The target was a YdhG-like domain-containing protein.

Target sequence: MDENKNIISTIDEYINQFSPDVQEKLQAIRQIIRENAPQAKEKISWQMPTYDLYGNLVHFAANKSHLGFYPGASGVENFLDKLAEYKNSKGAIQFPYSKPLPAELVAEIVRFRVAENKKYEEYKEEYKKEKKQSKKNKEEK

Starting nanobody, numbered sequentially along the chain: QLQLVESGGGLVQAGGSMRLSCAASRNIASYLMGWHRQAPGKQRELVAKIFGDVTYYADSVKGRFTISRDNTKNTVYLQMNSLKVEDTAVYYCAALDFATSTDYWGQGTQVTVSS

Predicted complex (target, then binder):
């Protein structure tokens, strides 16, 4: 038994708190993320759905009148030409419940973020190799 | 990068009130801001958060605690009323920068509620 009933630990538990109409929107964006980031791990951070793939990938949350989507600054900036009809700010996009979720746009943003995180992870691994080789060279001299 | 400094903690009698403050080192208007707490031997839990005008409260504090912020002072507040012994914990100010997907944490302030 949870000592604190407000602790949500899974995305299913998070979604279950809302009305059926909001649940449909949340399951829709969840499905798009799962299809376009199949290697990402689901978690809860700040009591909101979060996806992790070599670090934070995207978050989403149900707000009063809109679904909040949080793909990071690059996920917003690189898609500004397609976001004219949606309120957005650095790292945040608002999808009103009154409008259909733009599934292909969300999918494009998620795929972009996946590629970005994988590229950064590749750069981190290459840096580690160079650092280890530099340390080895100094120790052998 | 973002520094968060809590103040206002201390000892308070059950039924009393206390206000915590969190000073941020730069503009916080675009951040998800919040308070987490950790009681001895327990996991850290989200107490309250605020993003824009939208707030959230844990069920254990609803109706007793109020989160607010003053963006002109880069400060977040937690007003705690009707305090209970069960509210005794270290309270951490925290921020999530959605732009960089980075969490920031203060060092924490002790709140002790005596019966």
């Amino acid at each position: 038994m949870d000592e604190n009933k407000n602790i949500i630990s899974t995305i299913d538990e998070y979604i279950n708190q809302f009305s059926p109409d909001v649940q449909e929107k949340l399951q829709a964006i969840r499905q798009i993320i799962r299809e376009n980031a199949p290697q990402a791990k689901e978690k809860i951070s700040w009591q909101m759905p979060t996806y992790d793939l070599y670090g934070n990938l995207v978050h989403f949350a149900a707000n009063k009148s809109h679904l909040g989507f949080y793909p990071g600054a690059s996920g917003v900036e690189n898609f500004l030409d397609k976001l004219a009809e949606y309120k957005n700010s650095k790292g945040a996009i608002q999808f009103p419940y009154s409008k259909p979720l733009p599934a292909e746009l969300v999918a494009e943003i998620v795929r972009f973020r996946v590629a970005e995180n994988k590229k950064y992870e590749e750069y981190k691994e290459e840096y580690k190799k160079e650092k280890k080789q530099s340390k080895k060279n100094k120790e052998e001299k | 990068q973002l520094q968060l400094v809590e103040s206002g903690g201390g000892l308070v009698q059950a039924g009393g009130s206390m206000r915590l403050s969190c000073a941020a080192s730069r503009n916080i208007a675009s951040y998800l801001m919040g308070w987490h707490r950790q009681a001895p031997g327990k996991q850290r839990e989200l107490v309250a958060k605020i993003f824009g005008d939208v707030t959230y409260y844990a069920d254990s504090v609803k109706g007793r605690f109020t989160i607010s912020r003053d963006n002109t002072k880069n400060t977040v507040y937690l007003q705690m009323n009707s305090l209970k012994v069960e509210d005794t914990a270290v309270y951490y100010c925290a921020a999530l920068d959605f732009a960089t997907s980075t969490d920031y944490w203060g060092q924490g302030t002790q709140v002790t509620v005596s019966s």

Every structure and outcome here was predicted by computer, and none was confirmed by experiment.

The first candidate, A95→I in the nanobody's CDR3, seemed neutral for predicted binding. Alanine only grazed target W46, and the larger isoleucine did no more, so the added hydrophobic bulk apparently found nothing useful to cover. The starting design remained the parent, the best design so far and the basis of the next candidate.

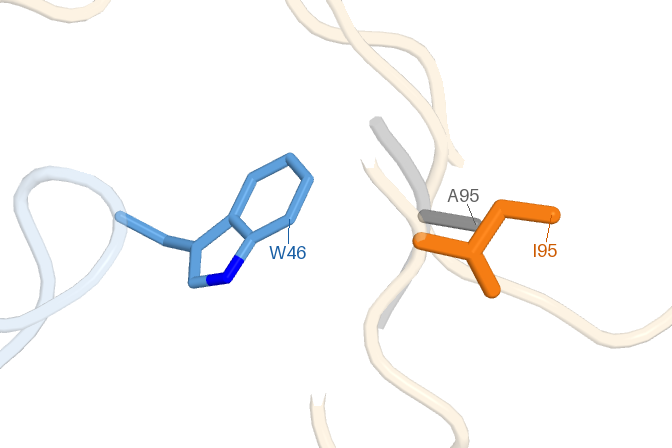
A95→I is shown beside target W46, with the old side chain gray, the new one orange and the target residue blue. Throughout, dashed lines are the polar contacts of just the one model drawn; the text follows the consensus of the predictions, so the two can differ.

F51→Y, in CDR2, appeared to enhance modelled affinity greatly. Both rings made only marginal contact with target Y70 and A92, so the contacts did not explain the gain. Tyrosine adds a hydroxyl, which may suit a partly exposed edge of the interface. This candidate became the parent.

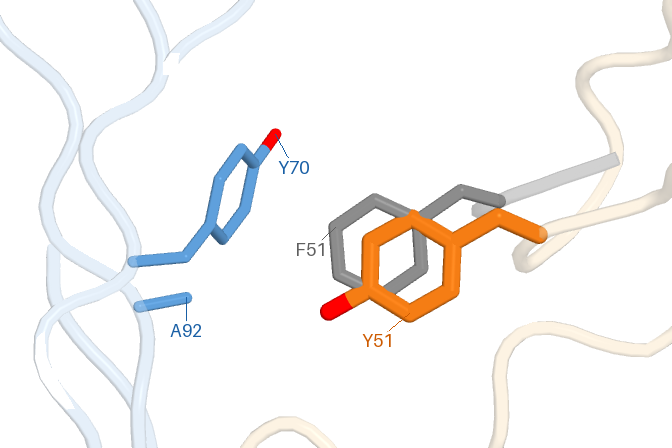
F51→Y is shown with target Y70 and A92.

Introduced into that parent, L32→F in CDR1 produced a large loss in predicted binding. Leucine had rested against target W46, whereas the phenylalanine variant could not be placed reliably. The rigid ring may have been too bulky, but no trustworthy contacts were available to support that idea. Leucine stayed.

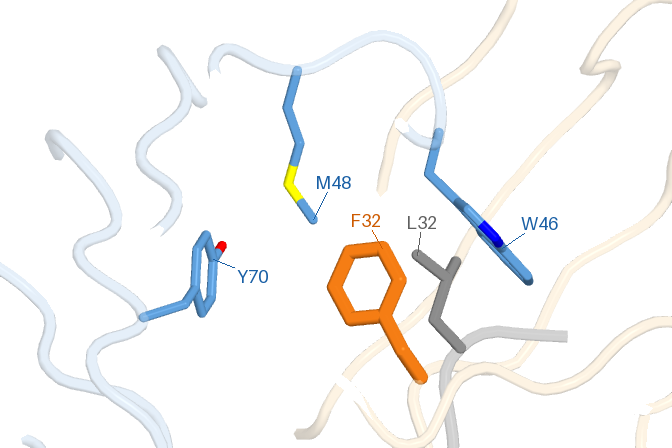
L32→F is shown with target W46, M48 and Y70.

The L32→I variant's computed affinity decreased sharply. Isoleucine still lay against target W46, but binder L96 lost its contact with target H59. Isoleucine matches leucine in size and branches closer to the backbone, which suggested that shape mattered here as well as hydrophobicity. The substitution was dropped.

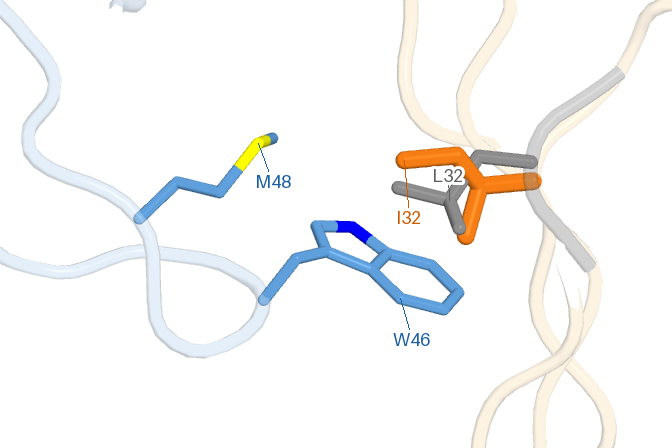
L32→I is shown with target W46 and M48.

K49→I, in CDR2, seemed to hurt predicted binding badly. Lysine had both leaned on target W46 and hydrogen-bonded to its backbone. Isoleucine kept the nonpolar contact but has no side-chain donor, and binder L96 again parted from target H59. The missing hydrogen bond was a plausible cause, and the parent kept K49.

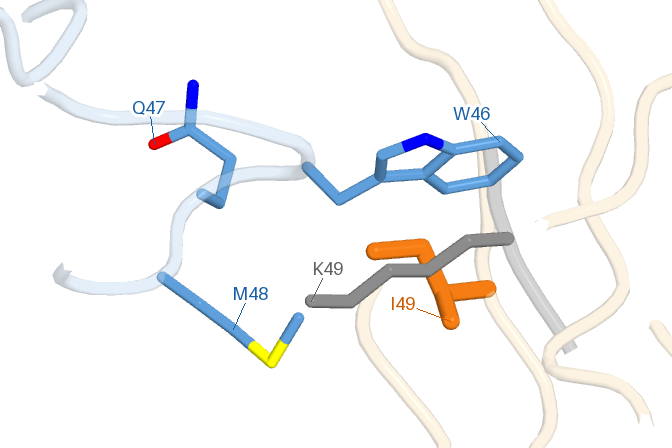
K49→I is shown with target W46, Q47 and M48.

Y31→L, in CDR1, appeared to enhance modelled affinity. Neither residue touched the target consistently, so no direct contact accounted for the gain. An indirect effect on the loop carrying binder L32 was one possibility. This candidate became the parent, now holding L31 and Y51.

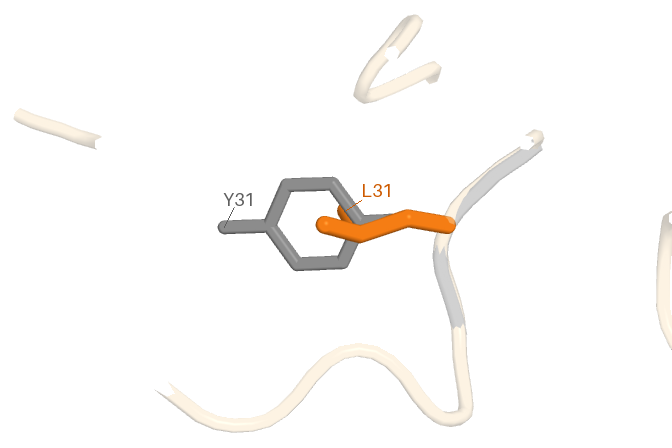
Y31→L is shown with no target residue near enough to draw.

Introduced together, Y56→W in CDR2 and S101→L in CDR3 produced a gain in predicted binding. Tyrosine had contacted target Q47, and the broader tryptophan ring also reached N6 and I7 in the target's N-terminal loop. Leucine preserved serine's backbone hydrogen bond to target N56 and added packing against that residue and target G72.

Elsewhere, the backbones of binder Y57 and D59 gained hydrogen bonds to target N6, and binder A58 met target I7, while binder D103 lost a hydrogen bond to target N56. Both larger side chains probably buried more surface, but neither could be credited alone. Both were carried into the new parent.

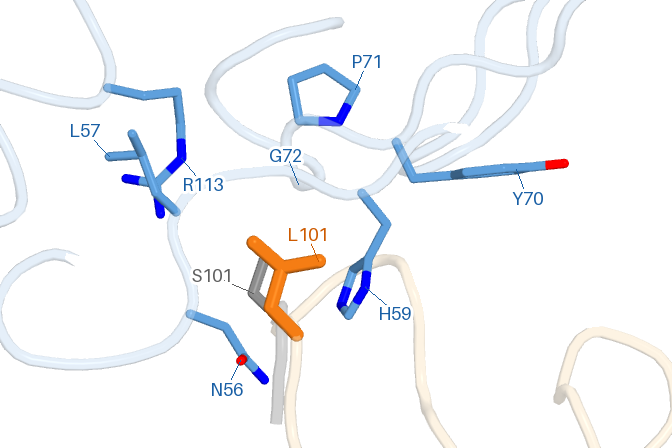
S101→L is shown with nearby target residues, including N56, H59, Y70 and G72.

When L32→F was tried on this parent, computed affinity decreased steeply. The ring touched target M48 as well as W46, which leucine had already contacted. Reaching more of the target evidently did not mean fitting it better, and leucine was retained.

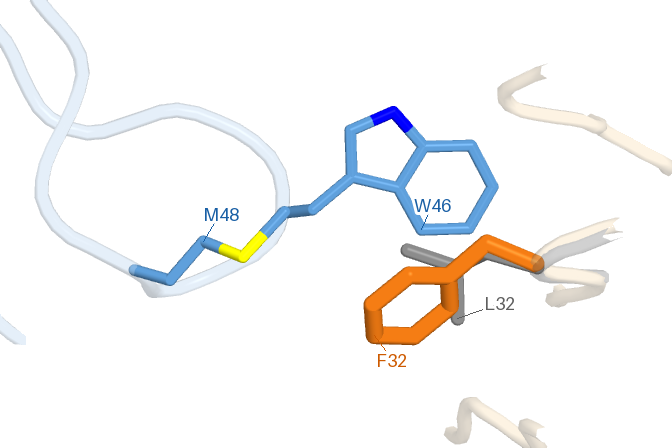
L32→F is shown with target W46 and M48.

The CDR2 pair Y51→W and Y57→F seemed neutral for predicted binding. Tryptophan settled against target Y70 and A92, which tyrosine had only brushed. However, binder position 57 lost its backbone hydrogen bond to target N6, binder W56 left target N6 and I7, and binder E45 lost a hydrogen bond to target N4. Gains and losses may have cancelled, and the parent was unchanged.

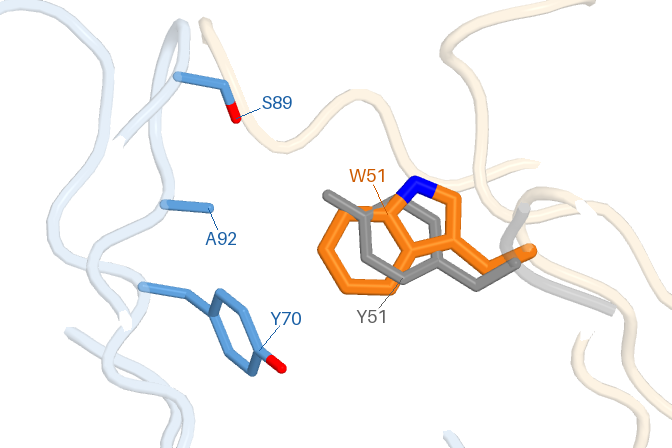
Y51→W is shown with target Y70, S89 and A92.

L96→W, in CDR3, appeared to diminish modelled affinity greatly. Tryptophan kept leucine's contacts with target W46 and H59 and added target N56. Meanwhile, binder W56 and A58 came away from target I7, and binder D59 lost its hydrogen bond to the backbone of target N6. Accommodating so large a ring may have shifted the whole nanobody. The candidate was set aside.

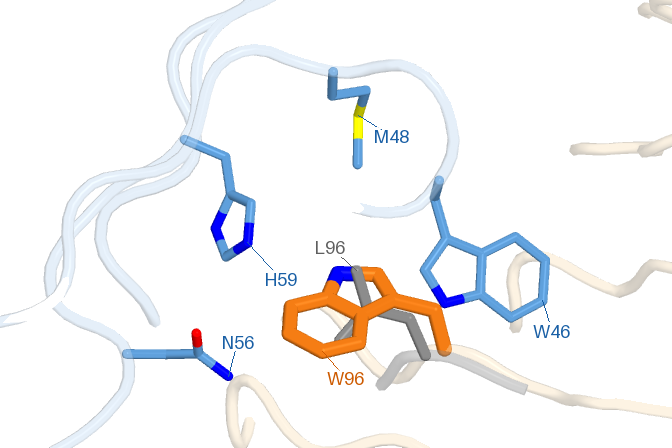
L96→W is shown with target W46, M48, N56 and H59.

Introduced into the parent, K49→D in CDR2 and D103→S in CDR3 produced a large loss in predicted binding. Serine maintained the hydrogen bond from position 103 to target W46. The short, negative aspartate at 49 still touched that tryptophan but no longer bonded to its backbone, and binder W56 and Y57 lost their hold on the target's N-terminal loop. The result echoed K49→I, although the serine could have contributed. Neither substitution was kept.

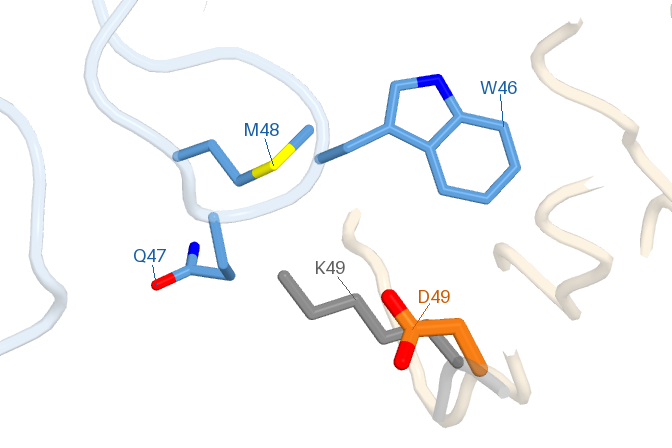
K49→D is shown with target W46, Q47 and M48.

With L32→F in CDR1 and F98→Y in CDR3, computed affinity decreased sharply. Binder F32 extended beyond target W46 to M48 and Y70. Binder F98 had nestled among target M48, H59, Y70 and G91, whereas tyrosine exchanged M48 and H59 for K90 and A92. Binder W56 and Y57 also left the N-terminal loop. The two new rings may have competed for space, but L32→F had been costly alone, so the tyrosine's own effect remained unknown. The parent stood.

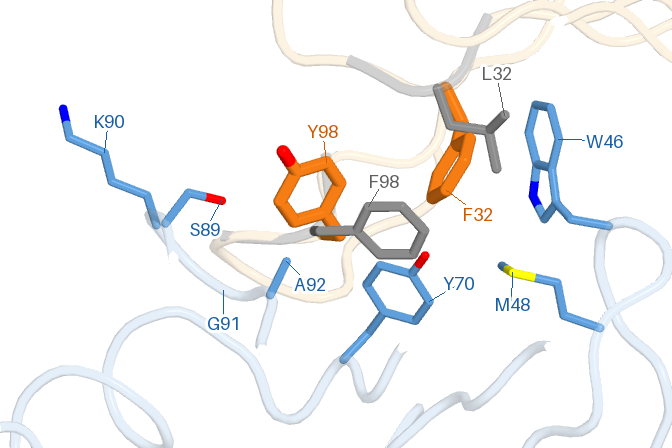
F98→Y and L32→F are shown with target residues including W46, M48, Y70 and G91.

L101→V, in CDR3, seemed to make little difference to predicted binding. Valine retained the backbone hydrogen bond and packing with target N56 but fell short of target G72. Binder S60 picked up a contact with target E3, and binder D103 regained its bond to target N56. The G72 contact thus looked dispensable or replaceable, and the parent kept leucine.

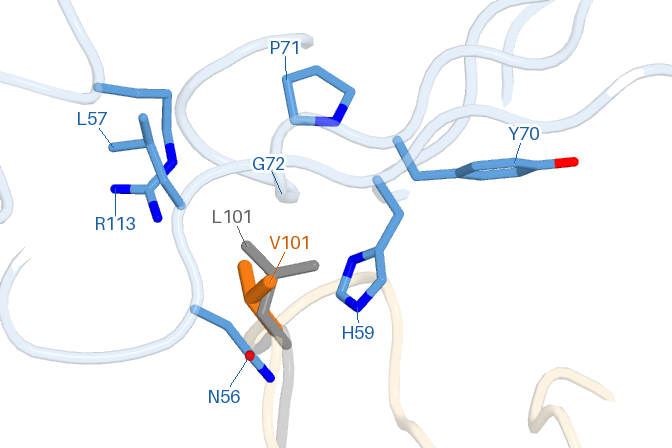
L101→V is shown with nearby target residues, including N56, P71 and G72.

D103→F, in CDR3, appeared to diminish modelled affinity severely. Phenylalanine lay against target W46 but could not reproduce aspartate's hydrogen bond to it. Binder E45 and W56 also lost contacts with the target's N-terminal loop. A tryptophan ring carries an NH donor, so a polar partner probably suited this spot better than another ring. Aspartate stayed.

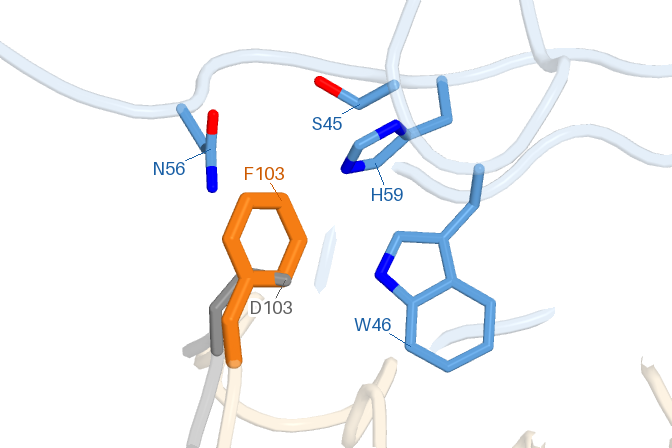
D103→F is shown with target S45, W46, N56 and H59.

Placed in the parent's CDR2, A58→P produced no net change in predicted binding. Alanine had sat against target I7, while proline only skimmed N6 and I7. Binder E45 lost its bond to target N4, and binder W56 left target N6 and I7. Since those losses were tolerated here, they were unlikely to explain the large drops in other candidates by themselves. Proline was not adopted.

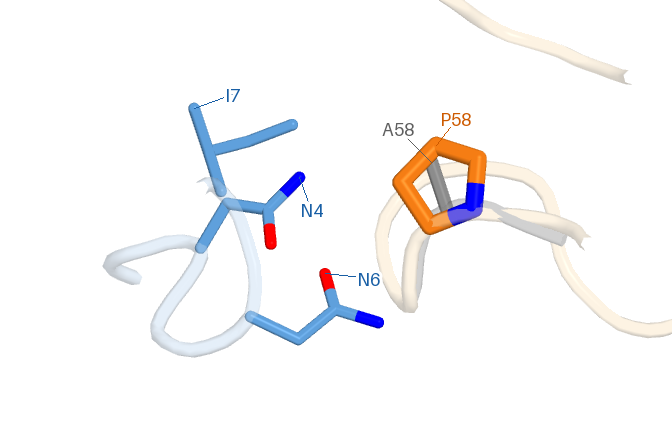
A58→P is shown with target N4, N6 and I7.

For the CDR3 pair L96→T and A99→S, computed affinity decreased. Serine behaved like alanine, touching target K90 and keeping a backbone-to-backbone hydrogen bond with target A73. Threonine stayed against target W46 and hydrogen-bonded to it, but gave up target H59. Binder D103 switched its hydrogen bond from target W46 to N56, binder F98 left target G91, and binder D59 gained a bond to the backbone of target K5. Reduced hydrophobic packing at 96 was a reasonable explanation, though the substitutions were not separated. Neither was carried forward.

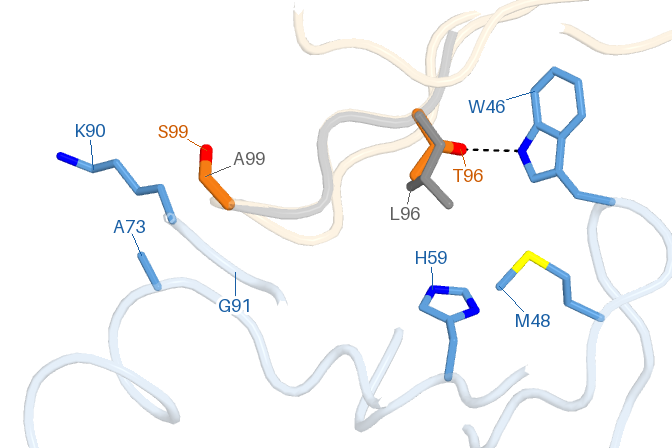
A99→S and L96→T are shown with target residues including W46, H59, A73 and K90.

The best design overall was the seventh candidate, which combined Y31→L, F51→Y, Y56→W and S101→L. Its interface was modelled with confidence, and its predicted binding was far better than that of the starting nanobody.

Final sequence: QLQLVESGGGLVQAGGSMRLSCAASRNIASLLMGWHRQAPGKQRELVAKIYGDVTWYADSVKGRFTISRDNTKNTVYLQMNSLKVEDTAVYYCAALDFATLTDYWGQGTQVTVSS

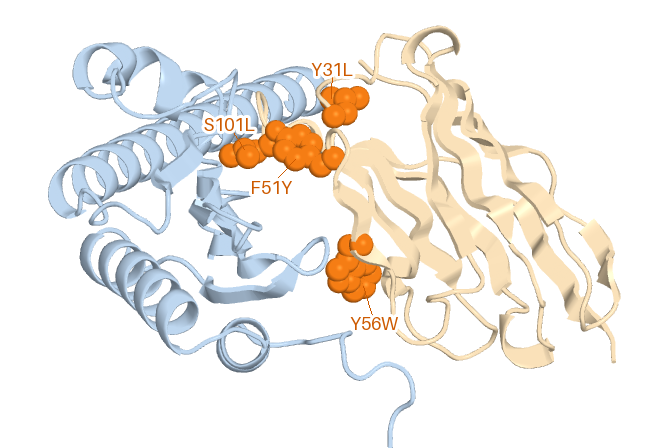
The final complex is shown with the target pale blue, the binder pale orange and the side chains that differ from the start as orange spheres.

The predictions favored a binder built around target W46, enclosed by binder L32, H36, L46, K49, A94, L96 and D103. Leucine was preferred at 32 and 96, with lysine at 49 and aspartate at 103 supplying hydrogen bonds. Alongside them, the ring of binder F98 covered the target's strand residues M48, H59 and Y70, while the binder backbone at 99 and 101 bonded to target A73 and N56.

Around that core, the predictions favored leucine at binder position 31, tyrosine over phenylalanine at 51, and tryptophan at 56 paired with leucine or valine at 101. They argued against aromatic bulk at 32, 96 or 103, isoleucine at 32, and replacements for K49 that could not bond to the target's backbone.